# Designing a nanobody against an Acinetobacter BLUF protein

This site mixes exposed hydrophobic side chains with acidic and basic ones, spread over helices, strands and loops. A binder has to cover the nonpolar surface while leaving the nearby charges either paired or in water. The target is a BLUF domain-containing protein from Acinetobacter shaoyimingii, possibly just one domain of it, and the binder is a 112-residue nanobody. All structures and binding effects here come from computation, not experiment.

Target sequence: MLYQFCYCSTASTKPPEIFDDLRSILTEAYHFNHYHEISGVLYYADGYFFQCVEGEKQHLDQLVEKLKKDQRHKDLKFYGFKIIAERNFAAWKMKYVARHSEIKTYLSDLGFDSFNLNDLDDDAIDILLDILIKADDQPLKSPD

Starting nanobody: EVQLVESGGGLVQAGGSLRLSCVASGIDLSYYMMAWYRQPPGNERDWVATIDGDTTYYADSVKGRFTVSRDNAKNTLYLQMNSLEPEDTATYYCWDFVNNIWGQGTLVTVSS

Predicted complex (target, then binder):
């Protein structure tokens, strides 16, 4: 059974420390997701994270425990699990989407402060996912 | 191939100004977090400034004196440096977070 969950959070650091955090998060996510057959997307802008991951429930539950203990972010908001018929990010262990003008415009049209992802409702999350699915991946060099 | 080329360094007297440029090729800077770092002679590379979208961040030592900006049409990152001090003497590098690519650097020397 294929599951999906999303979360948003606030980064614990700012530049320059955020650079090391982001690089280590992406490296760790790539290896964890590869080992557990997880696929997903990470979006970071203006101090906020949004992540969507897809896989088997047991492995996603392990990921949730890791995310709750991770000191590199805070103020976590989980949007729960959904059953999905097929993967949206199958080509990626972790797709990284850098700052994207369409996402910024969409959030502004909804009346949110720029890049405050913690206030999104379920309908907004679905639209955000559609944007992230269609976004050009920014070619973040793979670890190793 | 992604390349970053810094320019605009030179010798300037204390209190003076310089504008550094970092021209990118092989990537579109409009979507990337970009940073300026500097390496003083005999010291480690230190963070100077970051631009992320429209948001800018500065090290305390340069805040109020330096301004980072970019010109998307020219695919160029800038560092405007005002009220320069001898302690600002360093090789300045631009850095692309996504590709983990550094430029070759441009030397700034501030004399008293």
């Amino acid at each position: 059974m294929l599951y999906q969950f999303c979360y948003c959070s606030t980064a614990s650091t700012k530049p320059p420390e955020i650079f090391d955090d982001l690089r280590s998060i992406l490296t760790e996510a790539y290896h964890f997701n590869h080992y557990h057959e997880i696929s997903g997307v990470l979006y970071y802008a203006d101090g906020y994270f949004f992540q969507c991951v897809e896989g088997e429930k047991q492995h996603l539950d392990q990921l949730v425990e890791k995310l709750k203990k991770d000191q590199r972010h805070k103020d976590l908001k989980f949007y729960g699990f959904k059953i999905i018929a097929e993967r949206n990010f199958a080509a990626w262990k972790m797709k990284y989407v850098a700052r994207h003008s369409e996402i910024k415009t969409y959030l502004s049209d909804l009346g949110f402060d720029s890049f405050n992802l913690n206030d999104l409702d379920d309908d907004a999350i679905d639209i955000l996912l559609d944007i992230l699915i269609k976004a050009d991946d920014q070619p973040l060099k793979s670890p190793d | 191939e992604v390349q970053l080329v810094e320019s605009g360094g030179g010798l300037v007297q204390a209190g003076g100004s310089l504008r550094l440029s970092c021209v990118a090729s092989g990537i579109d800077l409009s979507y990337y977090m970009m940073a300026w770092y500097r390496q003083p002679p005999g010291n480690e590379r230190d963070w100077v400034a970051t631009i992320d979208g429209d948001t800018t961040y500065y090290a305390d030592s340069v805040k109020g004196r330096f301004t980072v900006s970019r010109d998307n049409a020219k695919n160029t990152l800038y560092l405007q440096m005002n009220s320069l001090e001898p302690e600002d003497t360093a090789t300045y590098y631009c850095w692309d977070f996504v590709n983990n690519i550094w430029g070759q650097g441009t030397l700034v020397t501030v004399s008293s």

Numbering runs sequentially along each chain and follows no antibody scheme. In the starting model, the binder's M33, A35, T50, W95 and F97 gather around the target's helical F19. The binder's CDR2 lies beside the target's D46, and its CDR3 runs along the target's L140 and K141. Each round is compared with the best design so far.

## Round 1

When G to Q at position 53 and V to I at position 98 are applied, predicted binding strengthens. In CDR2, G53 only grazes the target's R99, whereas Q53 hydrogen-bonds to Y43, rests against A45 and bonds through its backbone to D46. In CDR3, I98 keeps valine's contact with the target's L140 and backbone bond to K141, and adds Y96, A98 and Q138. Both larger side chains plausibly fill spare room, and both are carried forward.

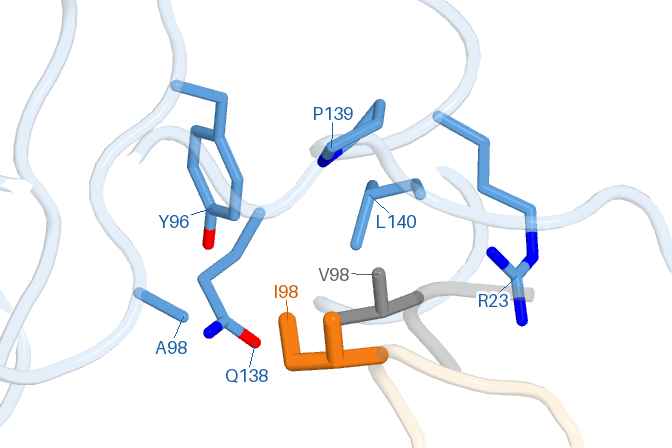
V to I at position 98 near the target's Y96, A98 and L140, with the old side chain gray, the new one orange and target residues blue. These views use one predicted model apiece and draw its polar contacts as dashes; only those that persist from model to model count as bonds in the text.

## Round 2

The read on S to P at position 30 with Y to W at position 32 is a large loss in predicted affinity. In CDR1, S30 brushes the target's R99, while Y32 lies against R99 and hydrogen-bonds to Q138. The variant cannot be placed reliably, so its contacts are unknown. Proline restricts the backbone and tryptophan lacks tyrosine's hydroxyl, and either could matter. Neither is kept.

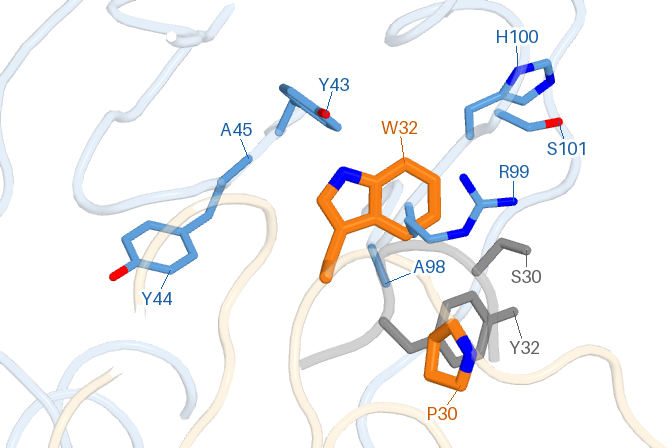
S to P at position 30 and Y to W at position 32, overlaid on the earlier pose near the target's A98, R99 and H100.

## Round 3

In silico, S to E at position 30 with D to L at position 54 is predicted to raise affinity. E30 finds no lasting partner. D54 forms a salt bridge with the target's K104 but also sits near the acidic D46. L54 gives up both charge interactions, keeps the backbone bond to D46 and settles against the target's S114 and F115. Less repulsion and more nonpolar contact may outweigh the lost bridge. Both substitutions are carried forward.

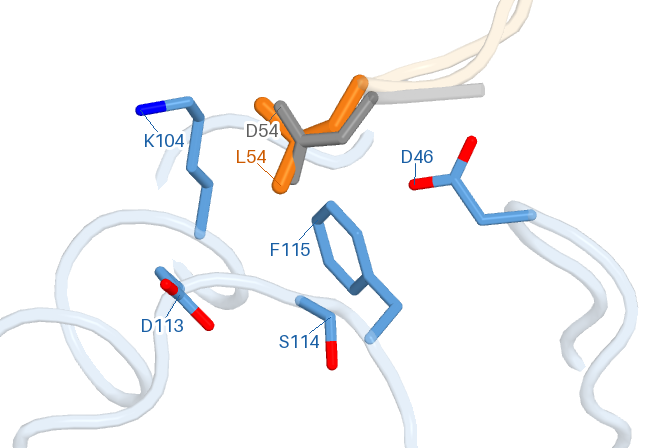
D to L at position 54, with the target's D46, K104, S114 and F115.

## Round 4

With T to Y at position 50 and Y to F at position 57, predicted binding weakens sharply. Y50 meets the target's P15 and F19 just as threonine does, while F57 keeps P15 but loses K14. These small CDR2 contact changes do not explain so large a drop, though a ring at 50 may cause crowding. Both are dropped.

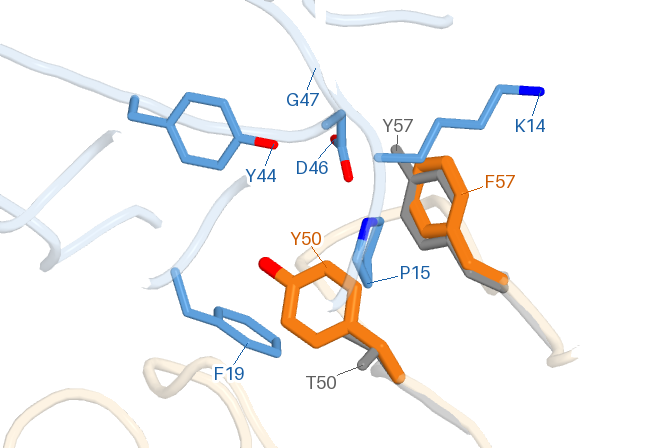
T to Y at position 50 and Y to F at position 57, with the target's K14, P15 and F19.

## Round 5

For Y to W at position 32 with F to L at position 97, the expected result is a large loss in affinity. W32 gains contact with the target's A98 and Q138, where Y32 now only skims Q138. In CDR3, F97 spans the target's F19, L22, R23 and L140, but L97 retains just F19 and the backbone bond to R23. Leucine seems too small to cover this patch, although W32 may share the cost. Neither is kept.

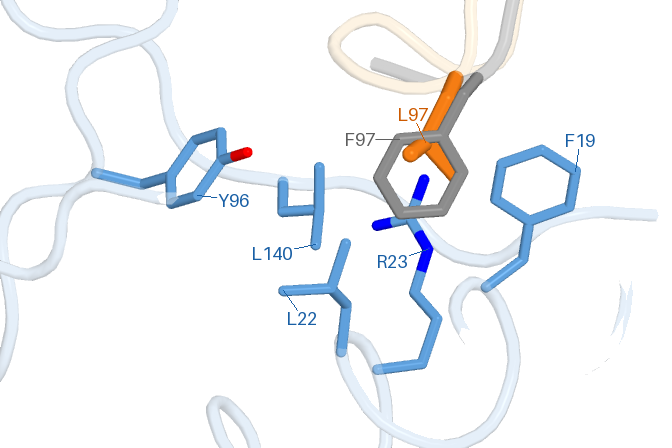
F to L at position 97, with the target's F19, L22, R23 and L140.

## Round 6

Computed affinity should fall steeply with D to M at position 52 and F to M at position 97. Despite the like charge, the binder's D52 fits against the target's A45 and D46 and hydrogen-bonds to the D46 backbone. Methionine cannot match that bond, nor the flat ring of F97. The model offers no dependable arrangement to test either explanation, and the pair is discarded.

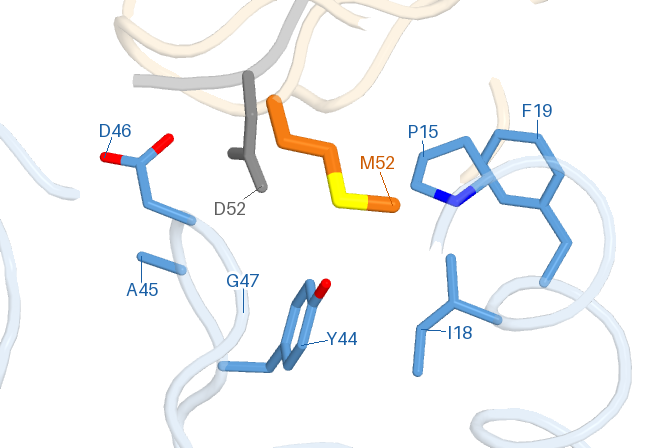
D to M at position 52, overlaid on the earlier pose near the target's Y44, A45 and D46.

## Round 7

When Y to I at position 57 and N to D at position 99 are applied, binding is expected to weaken greatly. Y57 covers the target's K14 and P15, and N99 in CDR3 lightly touches K141. The variant's position on the target is uncertain. Aromatic rings stack well on proline, so losing the ring is a plausible cause, but it is not isolated. Both are set aside.

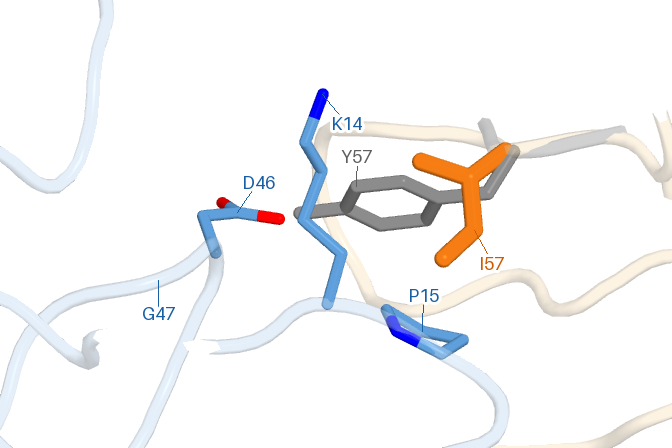
Y to I at position 57, overlaid on the earlier pose near the target's K14 and P15.

## Round 8

The read on W to M at position 95 with F to I at position 97 is a steep drop in predicted affinity. M95 loses tryptophan's contact with the target's F19, and I97 holds only F19 and the backbone bond to R23. The nanobody shifts, bringing its W47 and Y57 onto F19 while its D52 loses the bond to the target's D46 backbone. The CDR3 rings thus appear to help seat the whole binder, and they stay.

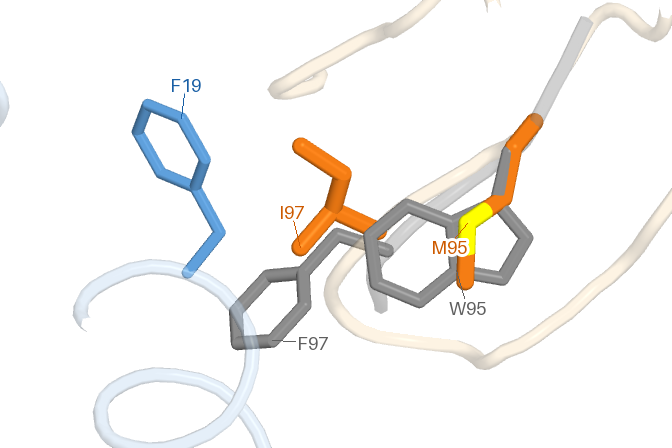
W to M at position 95 and F to I at position 97 beside the target's F19, with the old binder overlaid on the new pose.

## Round 9

In silico, D to F at position 52 with F to G at position 97 is predicted to lower affinity greatly. No trustworthy complex emerges. Glycine removes the side chain covering the target's F19 and L22, while phenylalanine replaces a small hydrogen-bonding group beside D46 with bulk. Either could be costly, and neither is kept.

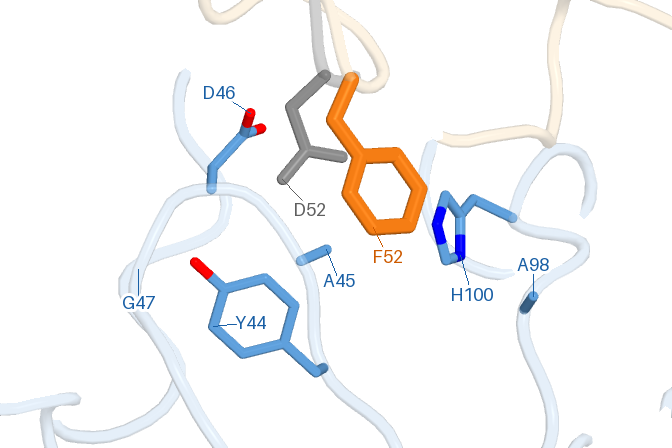
D to F at position 52, overlaid on the earlier pose near the target's Y44, A45 and D46.

## Round 10

With Y to W at position 32 and T to G at position 55, predicted binding is much weaker. T55 in CDR2 bonds to the target's D46 through both backbone and side chain, and glycine has no hydroxyl to offer. The variant's placement is unresolved, and W32, present in other large losses, is also suspect. Both are dropped.

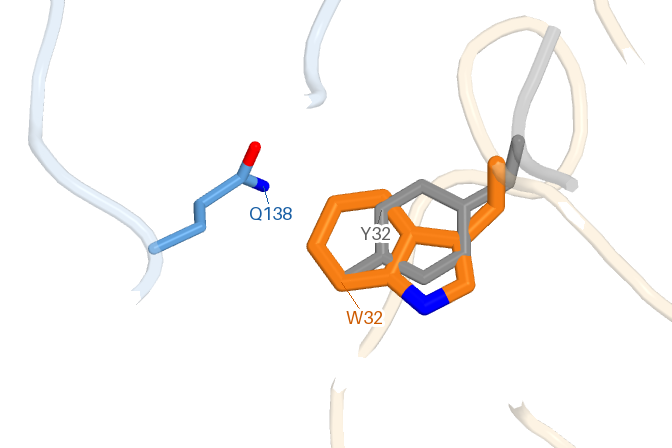
Y to W at position 32, overlaid on the earlier pose near the target's Q138.

## Round 11

For L to D at position 54 with N to D at position 100, the expected result is a loss in affinity. D54 regains the salt bridge to the target's K104, but returns a negative charge near D46 and gives up S114 and F115. In CDR3, N100 rests on the target's K141, whereas D100 only brushes it and R23. The result agrees with round 3 in favoring leucine at 54, though D100 may contribute. Neither is kept.

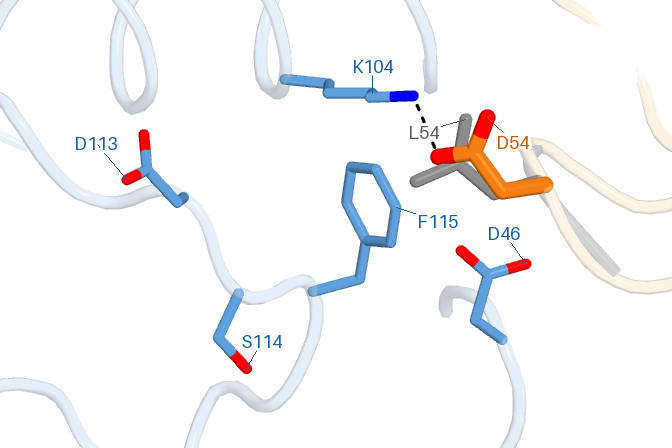
L to D at position 54, with the target's D46, K104, S114 and F115.

## Round 12

Computed affinity should drop sharply with L to A at position 54 and F to L at position 97. The model cannot position this variant with confidence. Both substitutions shrink nonpolar side chains, presumably uncovering the target's F115 in one place and L22 and L140 in another. The best design so far stands.

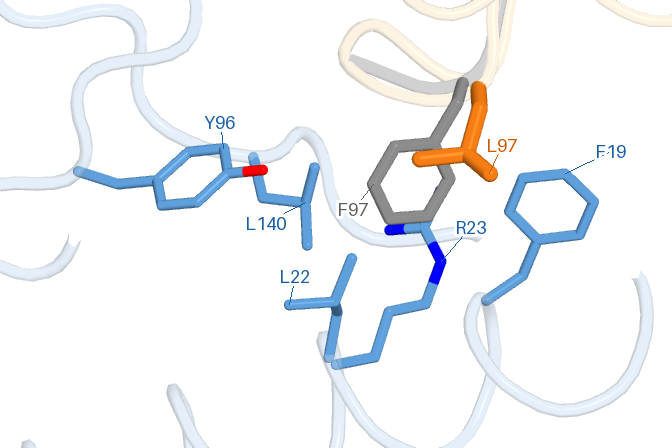
F to L at position 97, overlaid on the earlier pose near the target's F19, L22 and L140.

## Round 13

When A to L at position 35 and N to Y at position 100 are applied, binding is expected to weaken greatly. A35 in CDR1 sits at the fringe of the target's F19, and N100 lies against K141. Larger side chains might crowd either spot, but without a reliable structure the cause is unclear. Both are discarded.

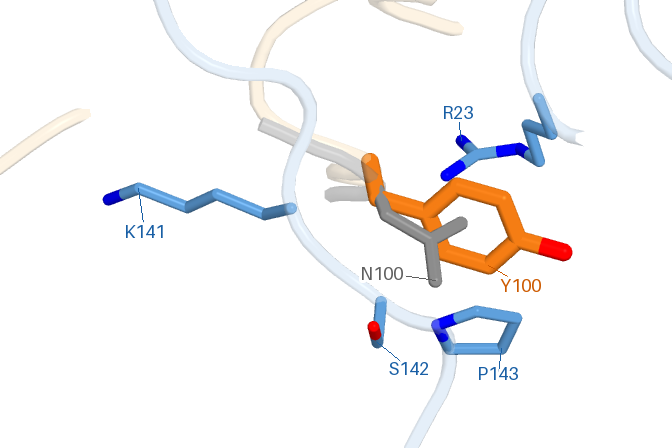
N to Y at position 100, with the target's R23, K141 and S142.

## Round 14

The read on E to D at position 30 with Y to D at position 57 is a large loss in modelled affinity. The variant has no well-defined placement. Since E30 makes no lasting contact, suspicion falls on removing the ring from the target's K14 and P15, as in round 7. Neither is kept.

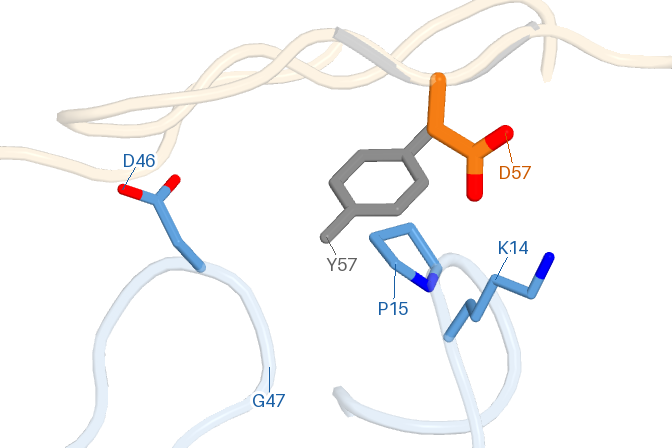
Y to D at position 57, overlaid on the earlier pose near the target's K14, P15 and D46.

## Round 15

In silico, D to E at position 52 with Q to G at position 53 is predicted to lower affinity. E52 keeps the bond to the target's D46 backbone and the like charge, but loses the close fit against A45 and D46. Q53, which by now engages the target's H100 and F115, gives way to a glycine that only grazes R99. The binder's positions 53 to 55 also lose their backbone bonds to D46, suggesting that the loop loosens as a unit. Both are dropped.

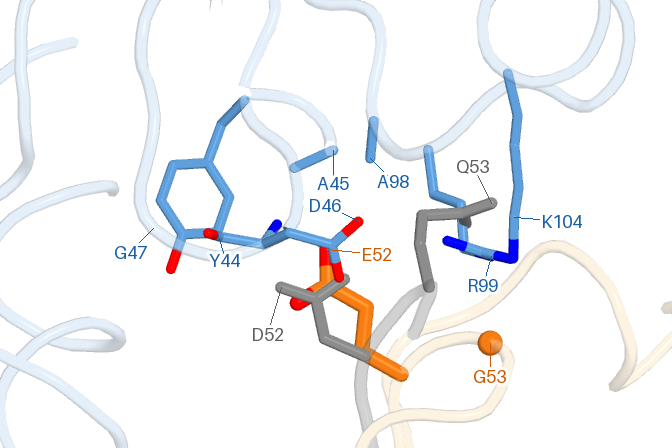
D to E at position 52 and Q to G at position 53, with the target's A45, D46 and R99.

## Round 16

With D to F at position 52 and F to K at position 97, predicted binding falls steeply. The model gives no credible complex. F52 forfeits the side-chain bond to the target's D46 backbone, and K97 would bring a positive charge onto a nonpolar patch beside the target's R23. Both look unfavorable, and neither is kept.

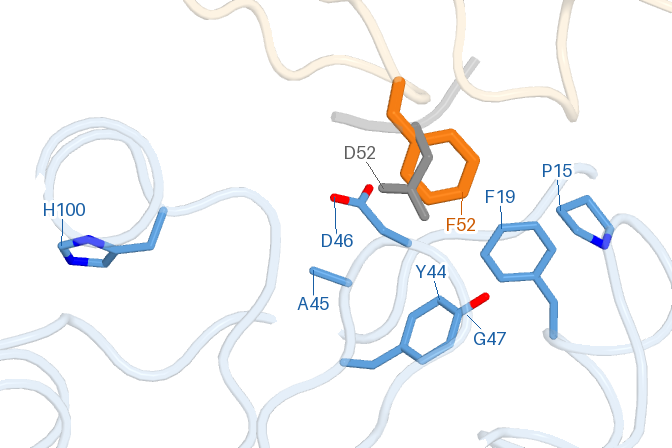
D to F at position 52, overlaid on the earlier pose near the target's Y44, A45 and D46.

## Round 17

For Q to V at position 53 with N to E at position 99, the expected result is a gain in affinity. V53 loses the hydrogen bond to the target's H100 but still nestles against H100 and F115 and keeps the backbone bond to D46. E99 turns a glancing contact with the target's K141 into a salt bridge, and the binder's D52 gains a hydrogen bond to Y44. The new charge pair is a plausible contributor, though not tested alone. Both are carried forward.

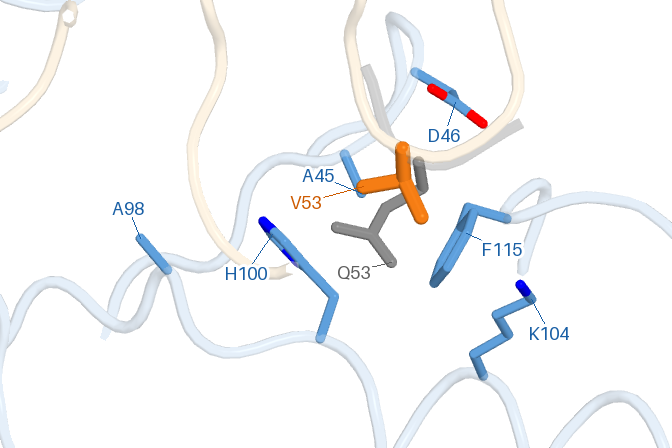
Q to V at position 53, with the target's D46, H100 and F115.

## The resulting design

The round 17 design is the best overall, with a confidently modelled interface and far better predicted binding than the start. It carries E30, V53, L54, I98 and E99.

Final nanobody: EVQLVESGGGLVQAGGSLRLSCVASGIDLEYYMMAWYRQPPGNERDWVATIDVLTTYYADSVKGRFTVSRDNAKNTLYLQMNSLEPEDTATYYCWDFIENIWGQGTLVTVSS

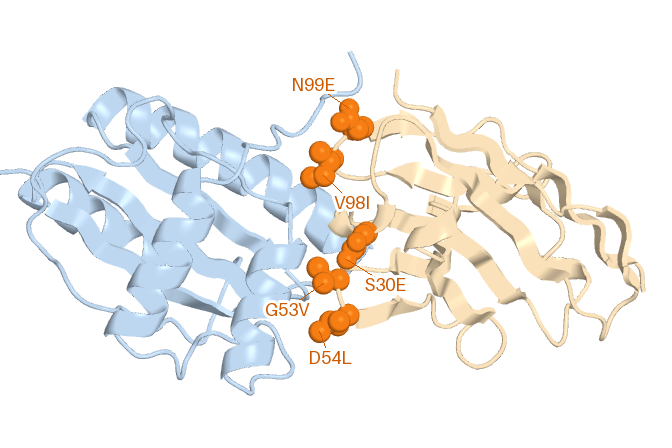
The final complex, with the target pale blue, the binder pale orange and side chains that differ from the start as orange spheres.

## What this target wants

The predictions favor aromatic cover for the target's nonpolar surface: the binder's F97 across F19, L22, R23 and L140, W95 on F19, and W47 and Y57 by P15. Every variant replacing F97 is predicted to bind far worse, although each also carries another substitution.

Around the target's D46, they favor a short D52 and an intact set of backbone bonds from the binder's positions 53 to 55, with threonine at 55. Nonpolar V53 and L54 suit the neighboring F115. In CDR3, they favor I98 against the target's Y96 and A98, and E99 paired with K141.

The changes to avoid, on this paired evidence, are removing the rings at 57, 95 or 97, adding bulk at 32, 35, 50 or 52, and placing an acid at 54, where a salt bridge comes with a like charge next door.